Mutating a minibinder against the DRBM domain of ribonuclease 3

The target was the DRBM domain of ribonuclease 3 from Zunongwangia profunda.

Target sequence: SYKSLLIEWCQKQKKEFNYQVYEDTGRDELKHFAVKLWIDKKVIAKARATSKKKAEEKASKRAYYALQN

Starting binder sequence: SESEETARQNIRMFRMLMRELREQKKKLEKYKRKGKSSASEEALEEYAKKFRKFENGVEEFRKGGQNGKYPIIKLQAELDEVEDVFEKLIDEDD

The two are predicted to dock like this:
């Protein structure tokens, strides 16, 4: 999973990370989860999805590719 | 420098979002090929509206370049809206 890859990368790089998750029932009846992914006190990625796992994966994948050298 | 690193990160994020867009387009084409759509005209119009909003954001990002004149975080949110509405289309077709 990209969550695992991102966490391993952060640990190797000695960077702090935090997944900030919000429930959002919005305008429709479907529950959405919004995720802000913080790395070293900077928001690197956001995502929304219908499950926490999906939202975290989207944000993790975005961050992983944005941060790679 | 830090500004160069930020610009490279923005470009890499933009490329990832364009990859996600291509995947979304493939899902839409697969959905269309199932032949019959029962989605309401309102749902299809909402999808088109969100998709157009995302496309406008892509154009603004390209104009502002790598230096963040159009926030990359906003593009992420706009693409998520497209994906959310697409999930609603699939549910209505069920």
């Amino acid at each position: 999973s990209y969550k695992s890859l991102l966490i391993e990368w952060c640990q190797k790089q000695k960077k702090e990370f935090n997944y900030q998750v919000y429930e959002d029932t919005g305008r429709d009846e479907l529950k959405h989860f919004a995720v802000k992914l913080w790395i070293d006190k900077k928001v690197i990625a956001k995502a929304r999805a219908t499950s926490k796992k999906k939202a975290e994966e989207k944000a993790s994948k975005r961050a992983y590719y944005a941060l790679q050298n | 420098s830090e500004s160069e690193e930020t610009a490279r990160q923005n470009i890499r994020m933009f490329r990832m979002l364009m990859r996600e867009l291509r995947e979304q387009k493939k899902k839409l084409e697969k959905y269309k090929r199932k032949g019959k759509s029962s989605a309401s005209e309102e749902a299809l119009e909402e999808y088109a509206k969100k998709f157009r909003k995302f496309e406008n954001g892509v154009e603004e990002f390209r104009k502002g370049g790598q230096n963040g004149k159009y926030p990359i975080i906003k593009l992420q949110a706009e693409l998520d809206e497209v994906e959310d509405v697409f999930e609603k289309l699939i549910d209505e077709d069920d």

All structures and binding outcomes here were predicted by computation, and none was measured in an assay.

Trial 1. Introduced into the starting binder, which served as the first reference, R to I at position 12 gave a lower predicted affinity. In binder helix 1, R12 had lain against target A66 and Q68 and hydrogen-bonded to their backbone. The variant could not be placed reliably, so its contacts were unknown, but a β-branched side chain may have fitted this helical site poorly. The reference stood.

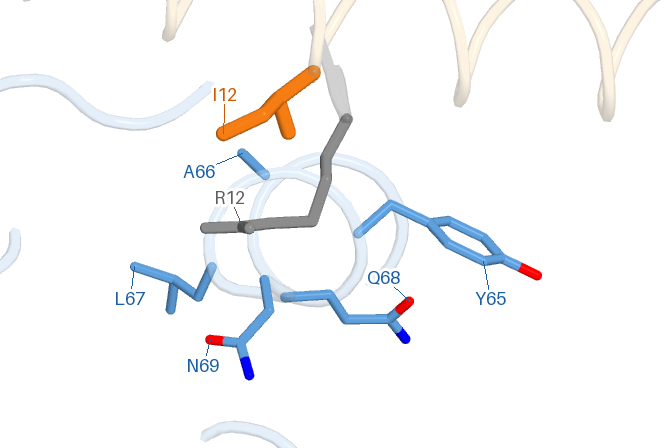
R to I at position 12 near target Y65, A66 and Q68, with the old side chain gray, the new one orange and target residues blue. Here and below, any dashes link polar atoms that lie close in one sampled model; the discussion ignores those that don't recur across predictions.

Trial 2. With M to D at position 13, the binder was predicted to associate less readily than the reference. M13, in helix 1, had rested against target R62 and A66. No dependable binding mode emerged, and a short, charged side chain was probably a poor substitute for that nonpolar contact. The mutation was dropped.

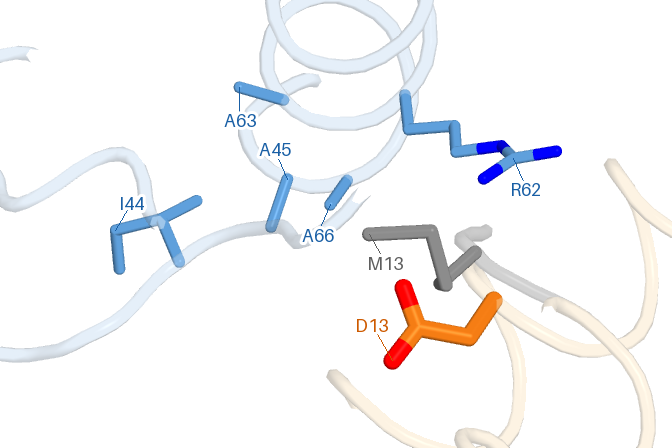
M to D at position 13, with target I44, R62 and A66.

Trial 3. With R to G at position 12 and M to Q at position 13, the modelled grip was looser than before. G12 only grazed target Y65. Q13 still met target A66 and hydrogen-bonded to the backbone of target I44, but both it and binder L17 lost contact with target R62. This trial alone could not apportion the loss, and neither mutation was kept.

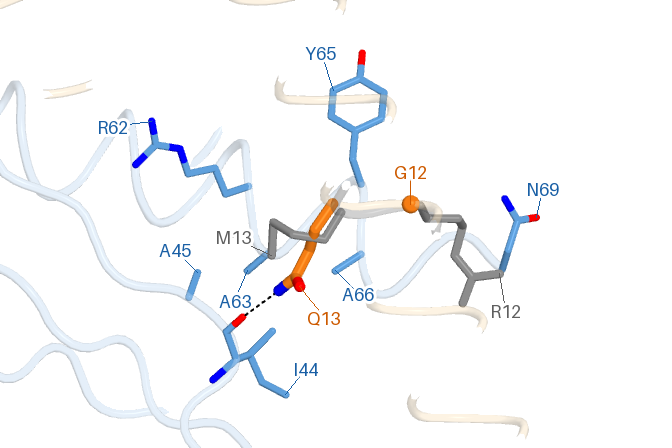
R to G at position 12 and M to Q at position 13, with target I44, R62, Y65 and A66.

Trial 4. My read of the prediction for D to L at position 84 was a probable gain in affinity. In helix 3, D84 had touched target H32 and formed a salt bridge with target R48. L84 lay against target H32, R48 and A49, while binder E81 took up a salt bridge to that arginine. These strand residues apparently offered a surface better suited to a nonpolar side chain. The variant became the reference.

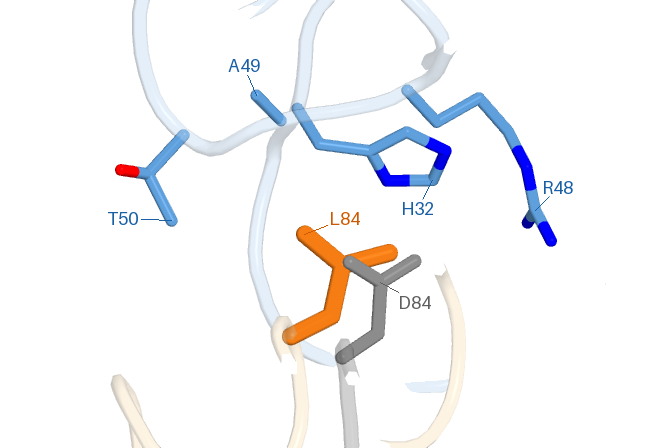
D to L at position 84, with target H32, R48 and A49.

Trial 5. Put simply, D to F at position 80 with E to I at position 81 made the binder stick far less tightly in the prediction. D80 had hydrogen-bonded to the backbone of target R48 and paired with target K58 and R62, while E81 had paired with target R48. The variant found no trustworthy placement. Stripping acids from this basic patch was a likely cause, and the pair was discarded.

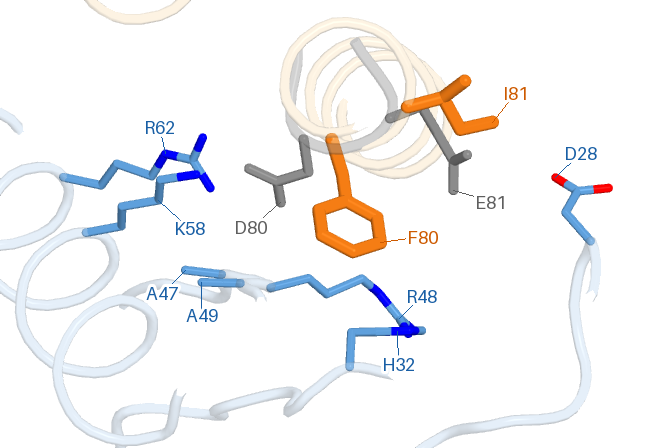
D to F at position 80 and E to I at position 81, with target R48, K58 and R62.

Trial 6. The variant with R to G at position 12 alone roughly kept its predicted affinity. Hydrogen bonds to the backbone of target Y65, A66 and Q68 gave way to glancing contacts, while binder E87 gained a hydrogen bond to target T50. R12 therefore seemed dispensable here, which pointed toward Q13 in trial 3, although the reference had since changed. R12 stayed.

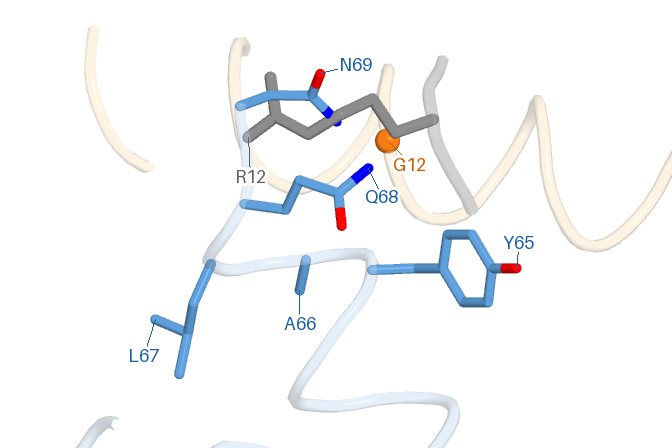
R to G at position 12, with target Y65, A66, Q68 and N69.

Trial 7. Introduced into helix 2 of the binder, E to Y at position 46 left the predicted affinity about the same. E46 had made no lasting contact, whereas Y46 touched and hydrogen-bonded to D28 in a target loop. Binder E81 meanwhile lost its packing against target R48. The new loop contact brought no evident net benefit and was not retained.

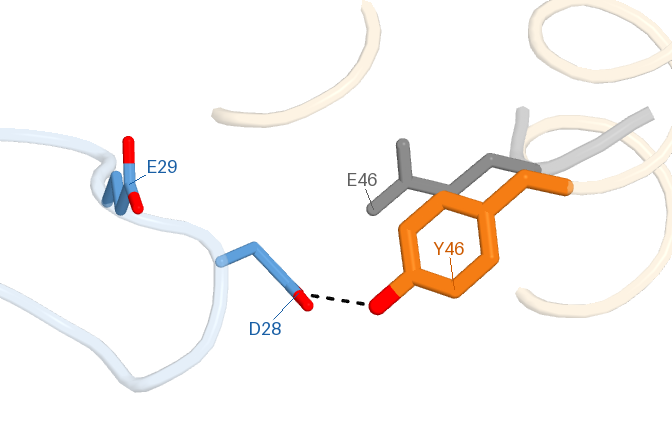
E to Y at position 46, with target D28 and E29.

Trial 8. The binder carrying R to K at position 12 and D to E at position 80 was predicted to associate far less readily than the reference. Both charges were conserved, yet no reliable complex was found. Since position 12 had tolerated glycine, I suspected the longer acid of disturbing the bonds of D80 to target R48, K58 and R62, though this was not isolated. Both mutations were dropped.

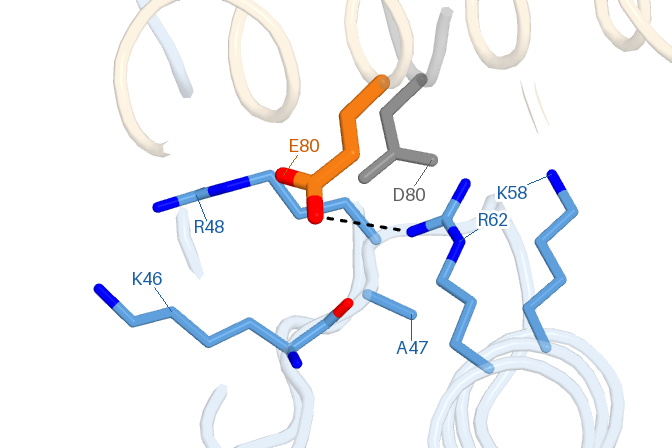
D to E at position 80, with target R48, K58 and R62.

Trial 9. With E to A at position 5, Q to K at position 9, L to F at position 84 and K to R at position 88, the computed grip was hardly tighter or looser than before. Position 5 stayed off the interface, and K9 met target A66 as Q9 had. F84 extended the leucine's contacts to target T50, and R88 paired with target D28. Binder A77 and E81 lost their bonds to target R48, perhaps cancelling those additions. The reference was unchanged.

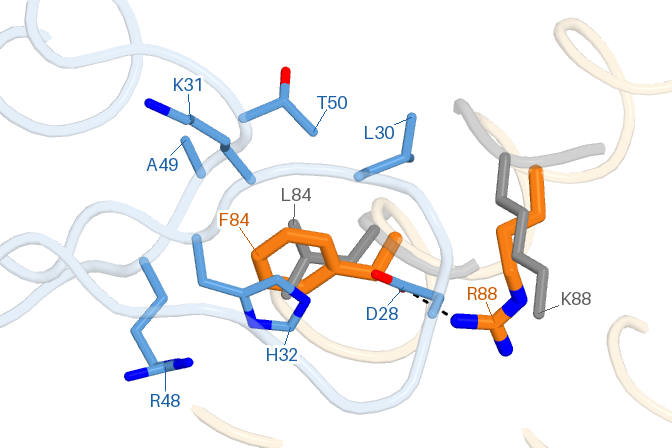
L to F at position 84 and K to R at position 88, with target D28, H32, R48, A49 and T50.

Trial 10. For R to E at position 19 with K to Q at position 50, my read of the model was probably a gain in affinity. R19, in helix 1, had only brushed target Y65, and neither E19 nor Q50, in helix 2, held a persistent contact. Binder K88 gained a salt bridge with target D28, but direct contacts explained little. Less positive charge may have eased the approach to a basic target face. Both mutations entered the reference.

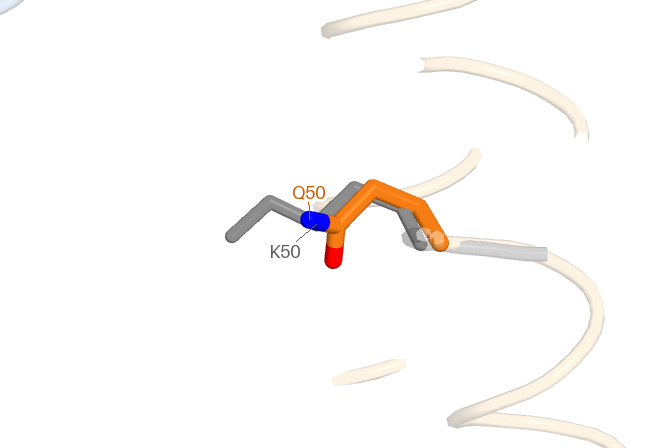
K to Q at position 50, with no target residue near enough to be drawn.

Trial 11. Put simply, Q to F at position 9 with A to D at position 77 was predicted to make the binder stick more tightly. Q9 had touched only target A66, whereas F9 spread across the nonpolar target residues I44, A66 and L67. In helix 3, D77 formed a salt bridge and a backbone hydrogen bond with target R48, where A77 had made no regular contact. Either could have helped, and both were carried forward.

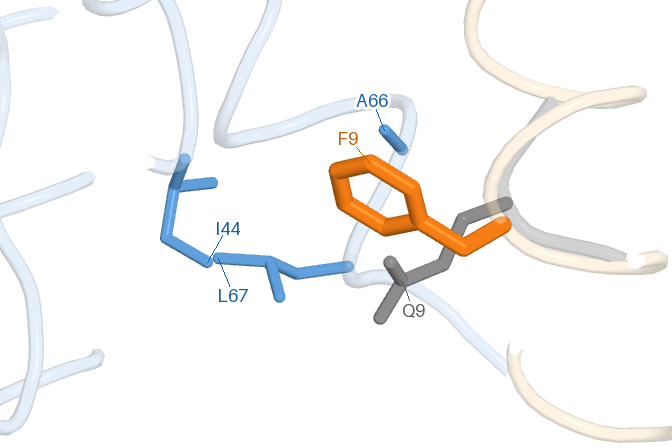
Q to F at position 9, with target I44, A66 and L67.

Trial 12. The variant with F to M at position 9 and L to D at position 79 lost a great deal of predicted affinity. M9 kept target I44 and A66 but not L67, and D79 gave up the leucine's faint contact with target R62. The binder shifted, and its Q76 lost a hydrogen bond to the backbone of target K46. Aspartate may have unsettled helix 3, but the mutations were not separated. Neither was kept.

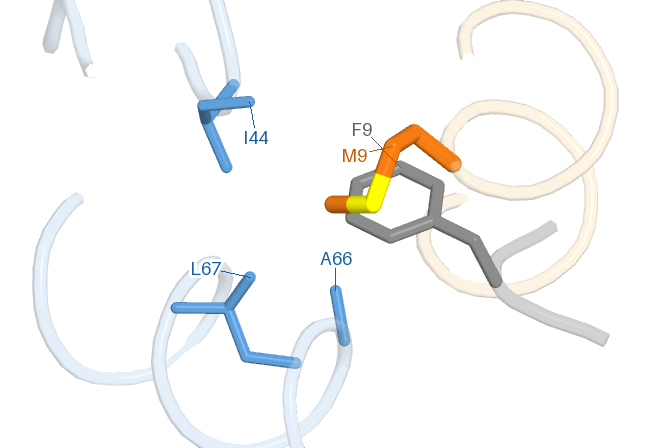
F to M at position 9, with target I44, A66 and L67.

Trial 13. Introduced into a binder loop, G to T at position 68 gave an essentially conserved predicted affinity. Neither residue engaged the target. Elsewhere, binder E20 gained a salt bridge with target K61 and binder F9 slipped off target I44 and L67, suggesting that such peripheral contacts could be traded at little cost. G68 remained.

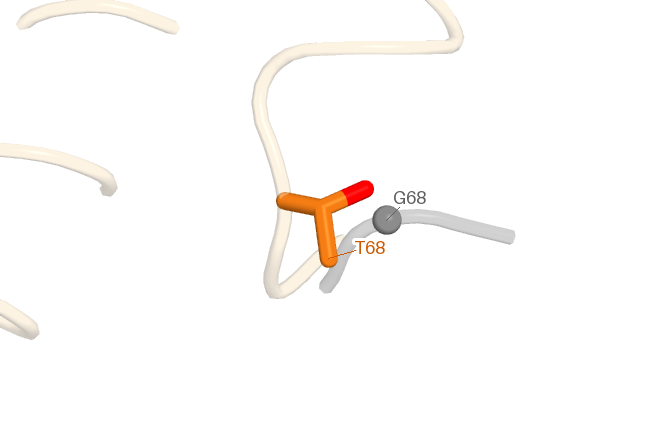
G to T at position 68, with the old binder laid onto the new pose and no target residue near enough to be drawn.

Trial 14. With M to I at position 16 and L to W at position 17, the modelled binder associated less readily than the reference. M16 had spanned target K61, R62 and Y65, while I16 reached only the tyrosine. W17 lost the leucine's contact with target R62. Helix 1 thus covered less of the target helix, a plausible reason for the decline, and the pair was set aside.

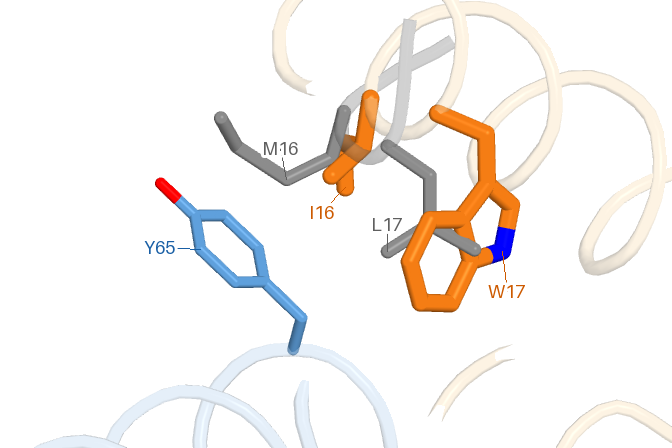
M to I at position 16 and L to W at position 17 near target Y65, with the old binder laid onto the new pose.

Trial 15. After M to S at position 16, I to R at position 73, E to P at position 81 and E to V at position 87, the predicted grip was far looser. The old residues had contacted the target helix around Y65 and target K46, R48 and T50, respectively. The variant could not be positioned with confidence. Proline within helix 3, lost nonpolar contact and a more positive charge were all possible causes. None was adopted.

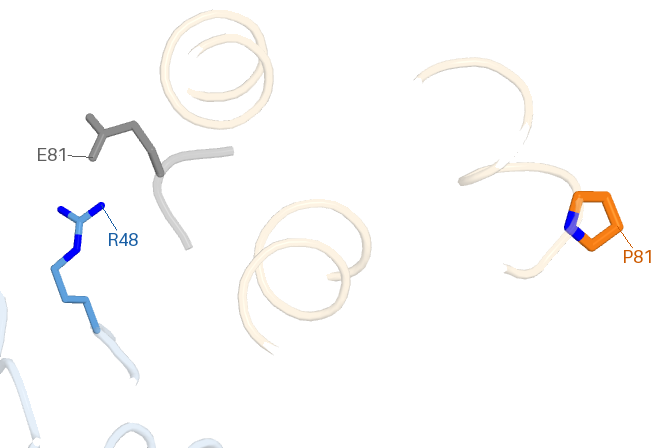
E to P at position 81 near target R48, with the variant laid onto the earlier design's pose.

Trial 16. My read on Q to R at position 50, Q to T at position 76, V to A at position 85 and E to A at position 92 was a probable gain in computed affinity. Only position 76 touched the target, where threonine kept the contact with target R62 but lost the hydrogen bond to the backbone of target K46. Binder R12, M13 and E19 all gained contacts with target Y65, so helix 1 may have seated better. No single mutation could be credited, and all joined the reference.

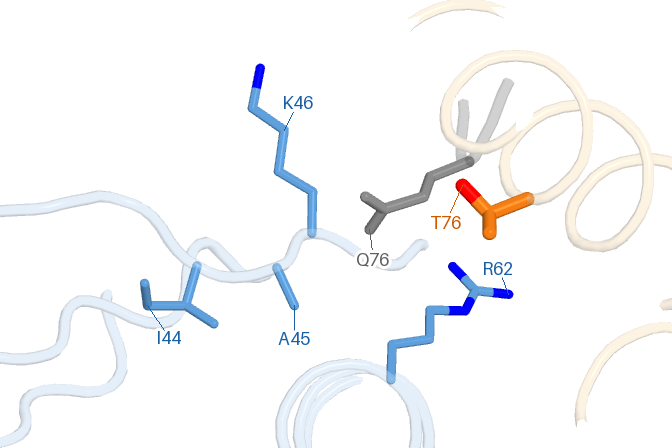
Q to T at position 76, with target K46 and R62.

Trial 17. Put simply, D to E at position 80, E to I at position 81, E to P at position 83 and L to I at position 84 made the modelled binder stick far less tightly. E80 still paired with target K58 and R62 but lost its hydrogen bond and salt bridge to target R48. I81 and P83 gave up salt bridges to target R48 and K58, respectively, while I84 stayed against target H32 and A49. The binder moved, probably because its acidic network was thinned and proline strained helix 3. The reference stood.

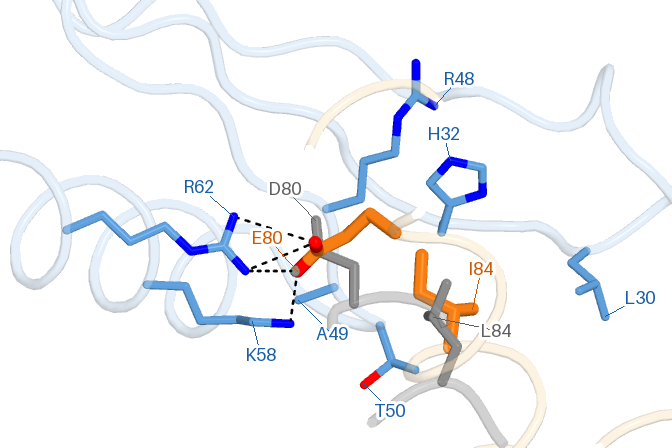
D to E at position 80 and L to I at position 84, with target H32, R48, A49, K58 and R62.

Trial 18. The variant with R to L at position 12, M to I at positions 13 and 16, and E to N at position 20 lost much of its predicted affinity. The old residues had lined the target from K61 to Q68, with binder E20 pairing with that lysine. No credible binding mode remained. Rigid, branched side chains may have followed this surface less well than flexible methionines. The set was discarded.

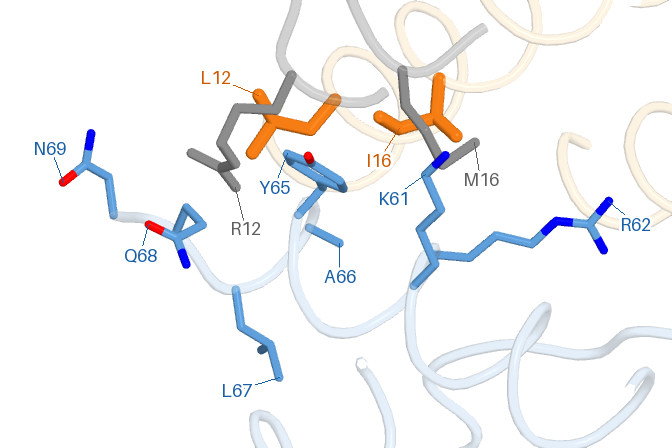
R to L at position 12 and M to I at position 16, with target K61, R62, Y65, A66 and Q68.

Trial 19. Introduced together, E to D at position 20, D to A at position 77, E to Y at position 83 and L to F at position 84 sharply compromised the predicted affinity. D20 kept the salt bridge to target K61, and F84 added contacts with target R48 and T50. However, A77 lost the backbone hydrogen bond to target R48, and Y83 merely rested against target K58 where E83 had formed a salt bridge. Since F84 had appeared in trial 9 without net harm, the missing acids were the likelier cause. The reference was retained.

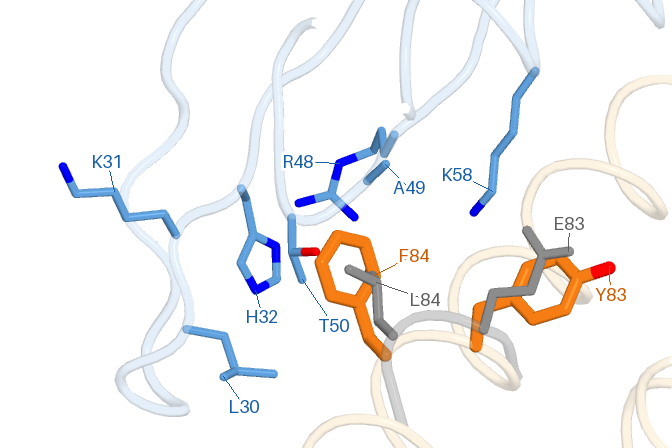
E to Y at position 83 and L to F at position 84, with target H32, R48, A49, T50 and K58.

The best design was the variant from trial 16, which also carried the mutations of trials 4, 10 and 11. It was predicted to bind far better than the starting binder, through a confidently modelled interface.

Final binder sequence: SESEETARFNIRMFRMLMEELREQKKKLEKYKRKGKSSASEEALEEYAKRFRKFENGVEEFRKGGQNGKYPIIKLTDELDEVELAFEKLIDADD

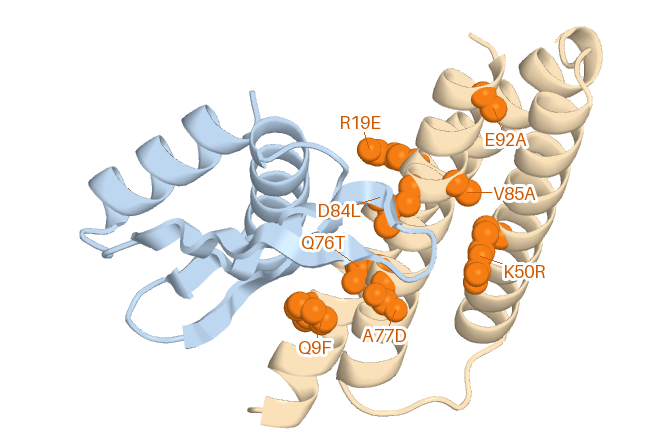
The whole final complex, with the target pale blue, the binder pale orange and side chains that differ from the start as orange spheres.

Overall, the predictions favored an acidic helix 3 facing the target's basic residues. Binder D80 sat at the center, pairing with target R48, K58 and R62, and was flanked by D77 and E81 at target R48, E83 at target K58 and E87 at target K54. Position 84 preferred leucine to aspartate against target H32 and A49, the only gain traced to a single mutation.

On helix 1, the predictions favored flexible, nonpolar M13 and M16 across target K61, R62, Y65 and A66. Around them, binder F9 met target A66, E19 hydrogen-bonded to target Y65 and E20 paired with target K61. Binder R12 bonded to the target backbone, although glycine served about as well.

The predictions argued against isoleucine at position 12 and aspartate at position 13. On evidence from combined mutations only, they also disfavored replacing D80, even with glutamate, removing several of its neighboring acids, shortening or branching M16, and placing proline in helix 3.